# Mutations in a nanobody against a HigA2-like helix-turn-helix protein

The surface covered by this nanobody was mostly helical, a mixture of hydrophobic and polar side chains with a few loop residues. It belonged to a HigA2-like helix-turn-helix domain-containing protein from a Thiotrichaceae bacterium.

Target sequence: MTTHQTKSSGNVFADLGIEDSANFKIRAELMMAIDQWVHSSRLKQKDAAEILGIKQSRVSDLVNGKIDKFTVDFLINLLALTEQKVELKIKAA

Starting nanobody: QVQLVETGGGLVQPGGSLRLSCTASGFISSSSIITWYRQAPGKQRELVAVIRLGVDHTNYTDSVRGRFTISRDNTKNMVYLQMNSLKPEDTAVYYCNVLGNDSWGQGTQVTVSS

In silico complex, binder last:
């Protein structure tokens, strides 16, 4: 009999007691995806800002993980400009 | 997809110290959140420490606060867990991971025994 590997214990932000931890986690993941795109495209922050239509200081906040400064809605709109698709999976609890 | 490998586990006496390393096989976003979790036999995996890269914000579960320190070395693409004043209750397999990754590595065994 094989032992199944345990999935992540859940939401690290919930483990830390952060309010709206599910939303916070989604924002963190979207920001990581946008930062990954900046890296893989070999863009400097100024160039990424031009493509994303936002100030360079907002790009800096994004790549430095300042999650509190962003909303899910804003990040989804930015992701559309990065040639990436967001796929939503909803599972019963 | 980045792979994270845990090293540095071993057998140590109570009160001793170990340093665990979490080494990434590729790019780690500067906005990444790196975690250490542990799992003792018969128990659920539990959070130990977290670091929010970019802002260097760290946090710890209460049972290790003041004894364990999570840190990073950007020049080596590594995250460390320094474990001091080890207790038998710290015996577990220790795992590092990045937020959003559903797969866990093999971990590194830490055994605290007299």

All structures and outcomes were computed, so each verdict came from a prediction and not an assay. Each mutant was made from and compared with the parent sequence, meaning the best design up to that point. Residues are numbered sequentially along each chain, not by an antibody scheme.

## Phenylalanine 27 to tryptophan

Changing phenylalanine 27 to tryptophan in CDR1 was predicted to improve binding. The starting nanobody could not be placed reliably on the target, whereas Trp27 lay against target Asp35, Gln36 and His39 and hydrogen-bonded to His39. The larger ring and its NH group may have helped settle the loop against this helix. The mutant became the parent sequence.

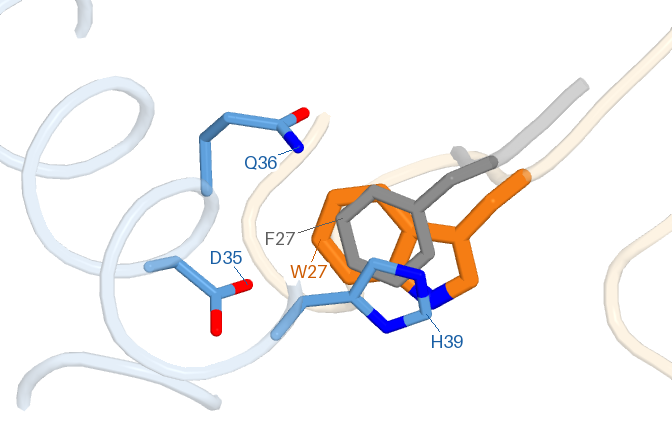
Phenylalanine 27 to tryptophan, with the old side chain in gray, the new one in orange, and target Asp35, Gln36 and His39 in blue. These views use one predicted model apiece and draw its polar contacts as dashes; some don't hold up in repeat predictions, and the text doesn't count them.

## Serine 32 to glycine

The CDR1 mutation serine 32 to glycine came out ahead in the prediction. Both residues only grazed target Met32, but nearby binder Ser29 now packed against that methionine. Glycine allows more backbone conformations and perhaps let the loop fit more closely. Gly32 was carried forward with Trp27.

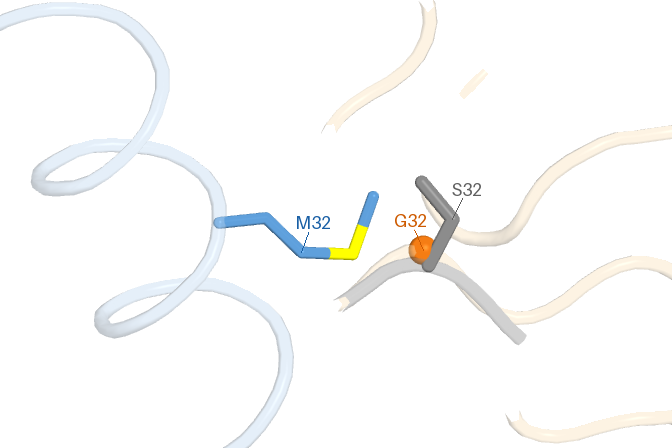
Serine 32 to glycine, beside target Met32.

## Arginine 52 to valine

With arginine 52 changed to valine in CDR2, the modelled interaction got much weaker. Arg52 had rested on target Phe24 and hydrogen-bonded to the backbone of target Gly65; the mutant had no dependable placement. A short, branched side chain probably lacked the reach, and it could not donate the hydrogen bond.

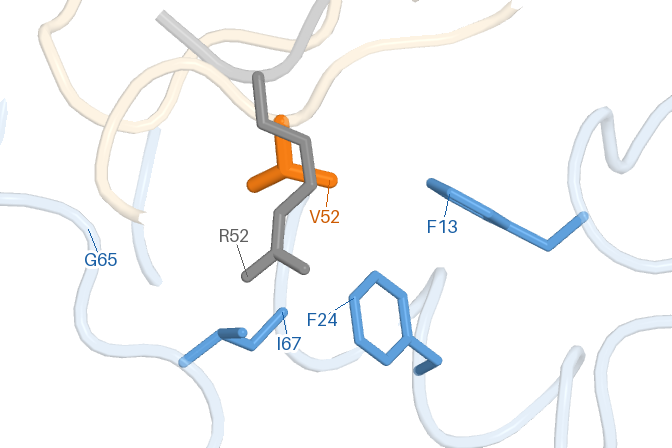
Arginine 52 to valine, with target Phe13, Phe24, Gly65 and Ile67.

## Arginine 52 to lysine

Mutating arginine 52 to lysine was predicted to impair binding. Lys52 only brushed target Gly65 and Ile67, without arginine's backbone hydrogen bond or its packing on target Phe24. Positive charge alone therefore seemed insufficient, and the flat guanidinium group at the end of a long chain probably mattered.

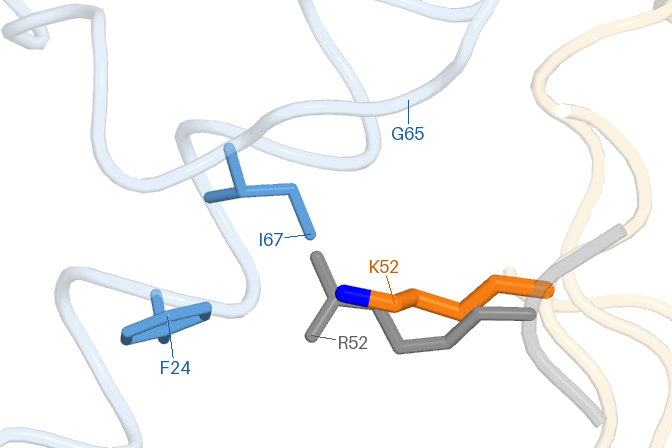
Arginine 52 to lysine, near target Phe24, Gly65 and Ile67.

## Serine 29 to asparagine

Serine 29 to asparagine, in CDR1, left predicted binding essentially unchanged. Ser29 had contacted target Met32 and Asp35, hydrogen-bonding to the latter. Asn29 stayed against Met32 and bonded to its backbone, while binder Ser31 picked up hydrogen bonds to target Asp35. One polar arrangement apparently substituted for another, and the parent sequence kept serine.

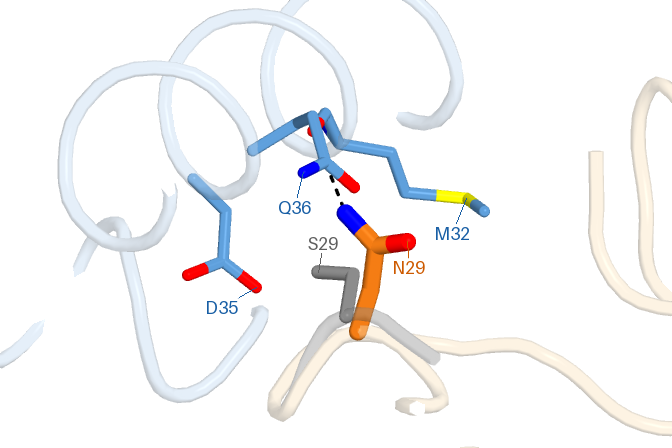
Serine 29 to asparagine, with target Met32, Asp35 and Gln36.

## Valine 50 to isoleucine

The valine 50 to isoleucine mutant came out behind in the prediction. Either side chain at this CDR2 position sat against target Val12 and Leu16. Elsewhere, binder Ser29 lost its packing on target Met32, and framework Tyr37 of the binder lost its hydrogen bond to target Asp15. The extra carbon may have shifted the nanobody on a patch that was already filled.

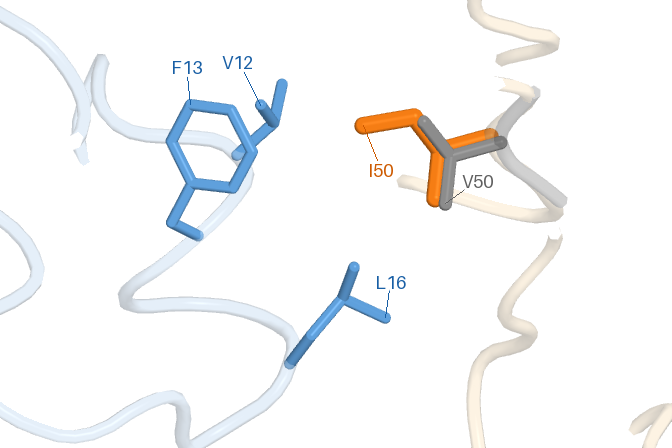
Valine 50 to isoleucine, facing target Val12, Phe13 and Leu16.

## Valine 55 to tryptophan

Changing valine 55 to tryptophan in CDR2 was predicted to destabilize the complex. Val55 had shared a main-chain hydrogen bond with target Asn64. Trp55 also bonded to that backbone and added packing on target Asn64 and Lys66, so the contacts did not explain the decline.

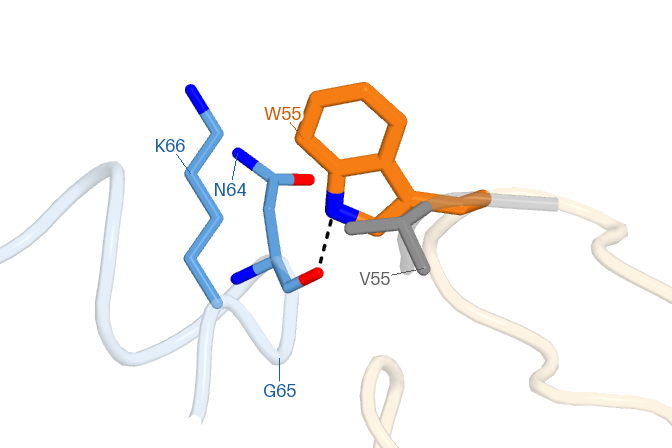
Valine 55 to tryptophan, alongside target Asn64, Gly65 and Lys66.

## Isoleucine 33 to arginine

Isoleucine 33 to arginine, in CDR1, weakened the modelled interaction. Both residues lay on target Phe13. Binder Tyr37 gained packing on target Asp15 and binder Arg52 a hydrogen bond to the backbone of target Asn64, but binder Leu99 came away from target Lys25 and Glu29. That loss, or the cost of holding a charge beside a hydrophobic patch, may have outweighed the gains.

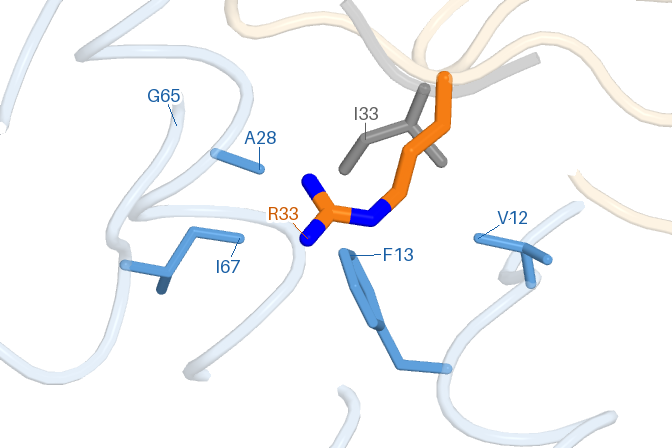
Isoleucine 33 to arginine, among target Val12, Phe13, Ala28, Gly65 and Ile67.

## Leucine 99 to histidine

In CDR3, leucine 99 to histidine was predicted to impair binding. Leu99 had touched target Phe13, Lys25, Glu29 and Met32; His99 kept Lys25 and Glu29 and hydrogen-bonded to the glutamate. Binder Ser30 lost its hydrogen bonds to target Asp35 and the Val63 backbone, and binder Tyr37 left target Ser8. The new polar bond apparently did not repay these losses.

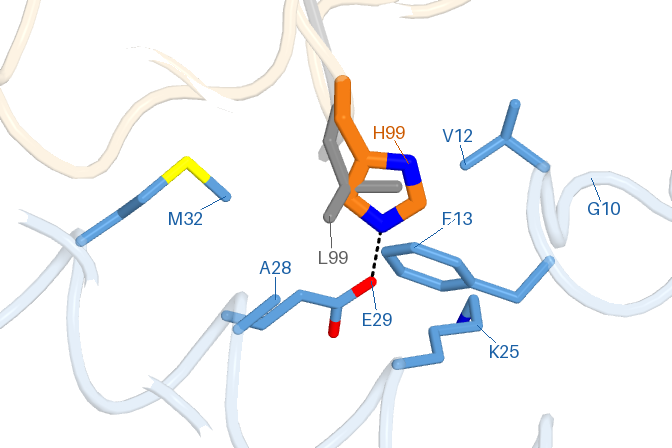
Leucine 99 to histidine, with target residues including Phe13, Lys25, Glu29 and Met32.

## Leucine 99 to valine

The leucine 99 to valine mutant came out about level in the prediction. Val99 retained target Lys25 and Met32 but gave up Phe13 and Glu29, and binder Tyr37 again left target Ser8. Set beside histidine, this suggested that nonpolar contact with target Met32, or an undisturbed binder Ser30, mattered more than leucine's full reach. Leu99 stayed in the parent sequence.

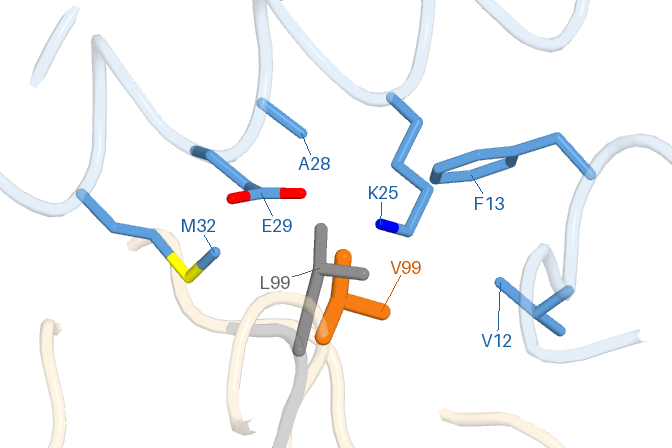
Leucine 99 to valine, near target Phe13, Lys25, Glu29 and Met32.

## Asparagine 59 to alanine

After asparagine 59 was changed to alanine in CDR2, the modelled interaction got weaker. Asn59 had packed against target Leu16, which alanine scarcely reached. Binder Ser31 gained contacts with target Met31, Met32 and the Leu62 backbone, but hydrogen bonds were lost from binder Trp27 to target His39 and from binder Ser30 to target Asp35 and Val63. Shortening this side chain seemed to alter how CDR1 sat as well.

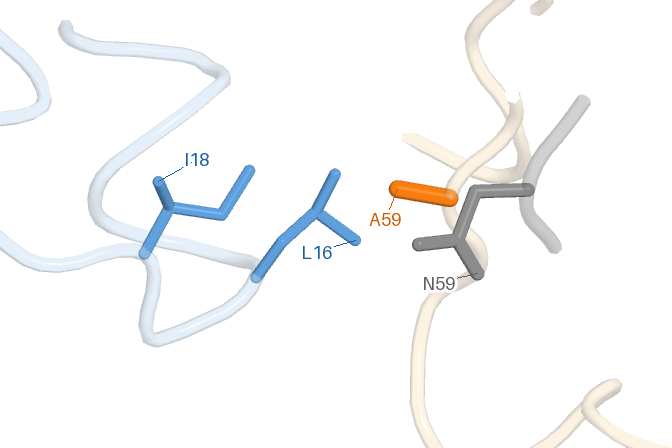
Asparagine 59 to alanine, beside target Leu16 and Ile18.

## Glycine 54 to arginine

Glycine 54 to arginine, in CDR2, was predicted to destabilize the complex severely. Gly54 had made only glancing contact with target Asn64, yet the mutant had no reliable bound arrangement. The loop may have needed glycine's flexibility, or lacked room for so large a side chain.

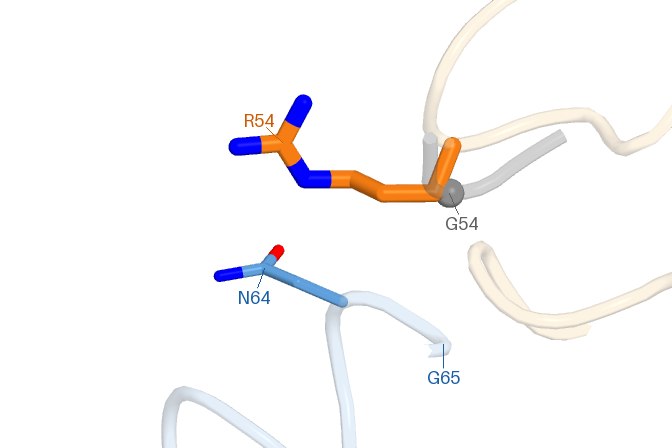
Glycine 54 to arginine, next to target Asn64 and Gly65.

## Serine 31 to histidine

The CDR1 mutation serine 31 to histidine came out far behind in the prediction. Ser31 had formed a backbone-to-backbone hydrogen bond with target Val63, and with histidine the nanobody's position became uncertain. Where the chains ran so close, a rigid ring was plausibly too bulky.

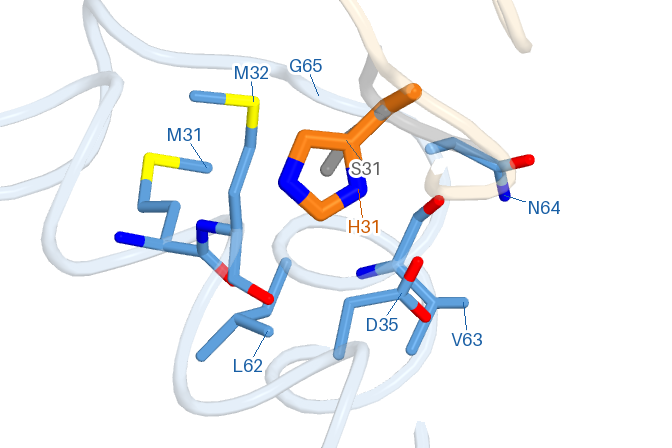
Serine 31 to histidine, with target residues including Met31, Met32, Asp35, Leu62 and Val63.

## Tryptophan 27 to glutamine

Mutating tryptophan 27 to glutamine weakened the modelled interaction. Gln27 hydrogen-bonded to target Gln36 and His39 but packed only on Gln36, where tryptophan had also covered Asp35 and His39. Binder Ser31 traded its backbone bond with target Val63 for one with target Asp35. Hydrogen bonding appeared to be a poor substitute for a broad aromatic face.

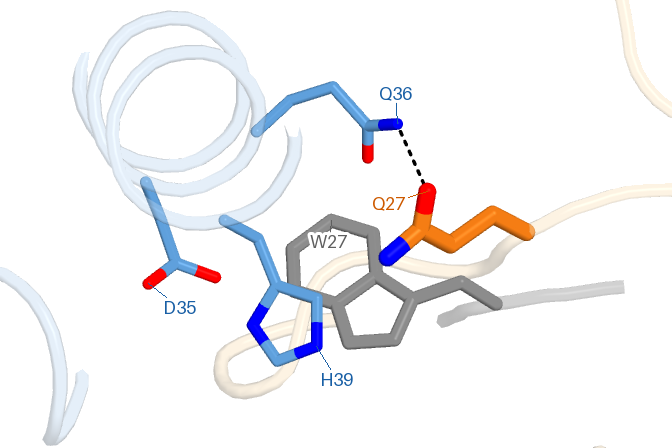
Tryptophan 27 to glutamine, facing target Asp35, Gln36 and His39.

## Serine 31 to asparagine

Serine 31 to asparagine was predicted to improve binding greatly. In place of serine's main-chain bond with target Val63, Asn31 hydrogen-bonded to the backbones of target Met31 and Leu62 and packed against target Met32, Asp35 and Val63. Binder Ser29 lost its Met32 contact and Asp35 hydrogen bond, and binder Tyr37 its contact with target Ser8.

The compact amide probably outweighed these losses by bridging separate helical stretches of the target, reaching farther than serine without histidine's bulk. Asn31 joined Trp27 and Gly32 in the parent sequence.

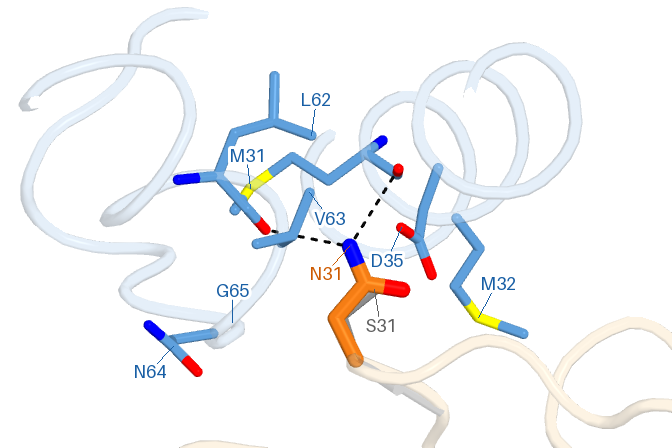
Serine 31 to asparagine, among target Met31, Met32, Asp35, Leu62 and Val63.

## Arginine 52 to histidine

The arginine 52 to histidine mutant fell far behind in the prediction. His52 kept the hydrogen bond to the backbone of target Gly65 but packed on Gly65 and Ile67 instead of Phe24. Binder Val55 lost contact with target Lys66, although binder Ser29 and Leu99 gained packing on target Met32 and Phe13, respectively. As with lysine, failing to reach target Phe24 was a likely cost.

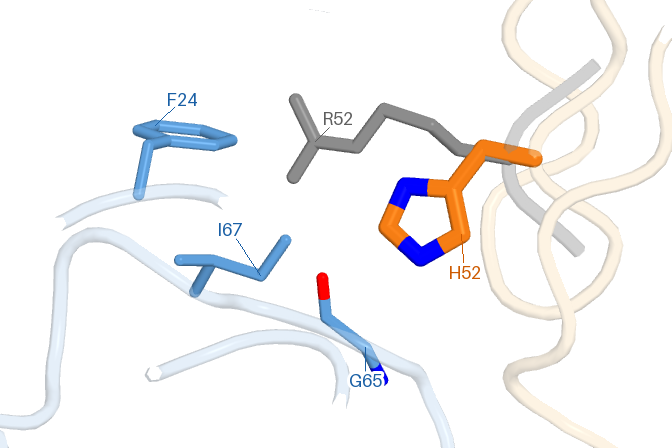
Arginine 52 to histidine, with target Phe24, Gly65 and Ile67.

## Tryptophan 27 to phenylalanine

Returning tryptophan 27 to phenylalanine made little difference to predicted binding. Phe27 still lay against target Gln36 and His39, without the Asp35 packing or the His39 hydrogen bond. Tryptophan's earlier advantage thus seemed to depend on context: with binder Asn31 and Gly32 present, the smaller ring sufficed. The parent sequence kept Trp27.

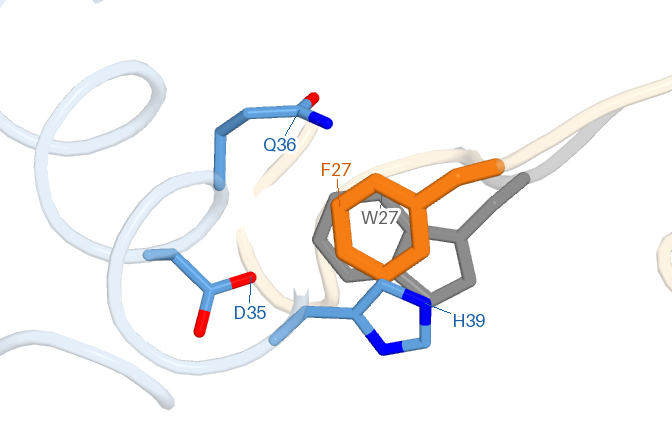
Tryptophan 27 to phenylalanine, beside target Asp35, Gln36 and His39.

## The design with Trp27, Asn31 and Gly32

The best design combined phenylalanine 27 to tryptophan, serine 31 to asparagine and serine 32 to glycine. It came out far ahead of the start in the prediction, with a confidently modelled interface.

Final sequence: QVQLVETGGGLVQPGGSLRLSCTASGWISSNGIITWYRQAPGKQRELVAVIRLGVDHTNYTDSVRGRFTISRDNTKNMVYLQMNSLKPEDTAVYYCNVLGNDSWGQGTQVTVSS

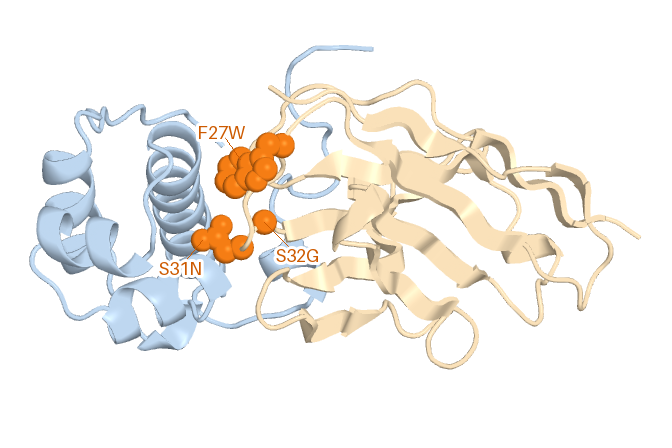
The whole final complex, with the target in pale blue, the binder in pale orange and the side chains that differ from the start as orange spheres.

## What this target wants from a binder

In binder CDR1, the predictions favored asparagine at 31, bonded to the backbones of target Met31 and Leu62, and glycine over serine at 32. Position 27 did best with an aromatic ring against target Gln36 and His39. Binder Ser30, never varied, hydrogen-bonded to target Asp35 and Val63, while position 29 accepted serine or asparagine.

In CDR2, they favored arginine at 52, spanning target Phe24 and the Gly65 backbone, over every replacement tried. The target's hydrophobic Val12, Phe13 and Leu16 were covered by binder Ile33, Thr35, Leu47, Val50 and Asn59, with binder Tyr37 bonded to target Asp15. In CDR3, either leucine or valine at 99 supplied a nonpolar partner for target Lys25 and Met32.

The largest predicted penalties came from histidine at binder position 31, valine or histidine at 52, and arginine at 54. The predictions also disfavored lysine at 52, added bulk at 50 or 55, alanine at 59, and the polar or charged replacements tried at 27, 33 and 99. Overall they favored side chains that fit without displacing the key contacts, and an added hydrogen bond alone was no guarantee of stronger predicted binding.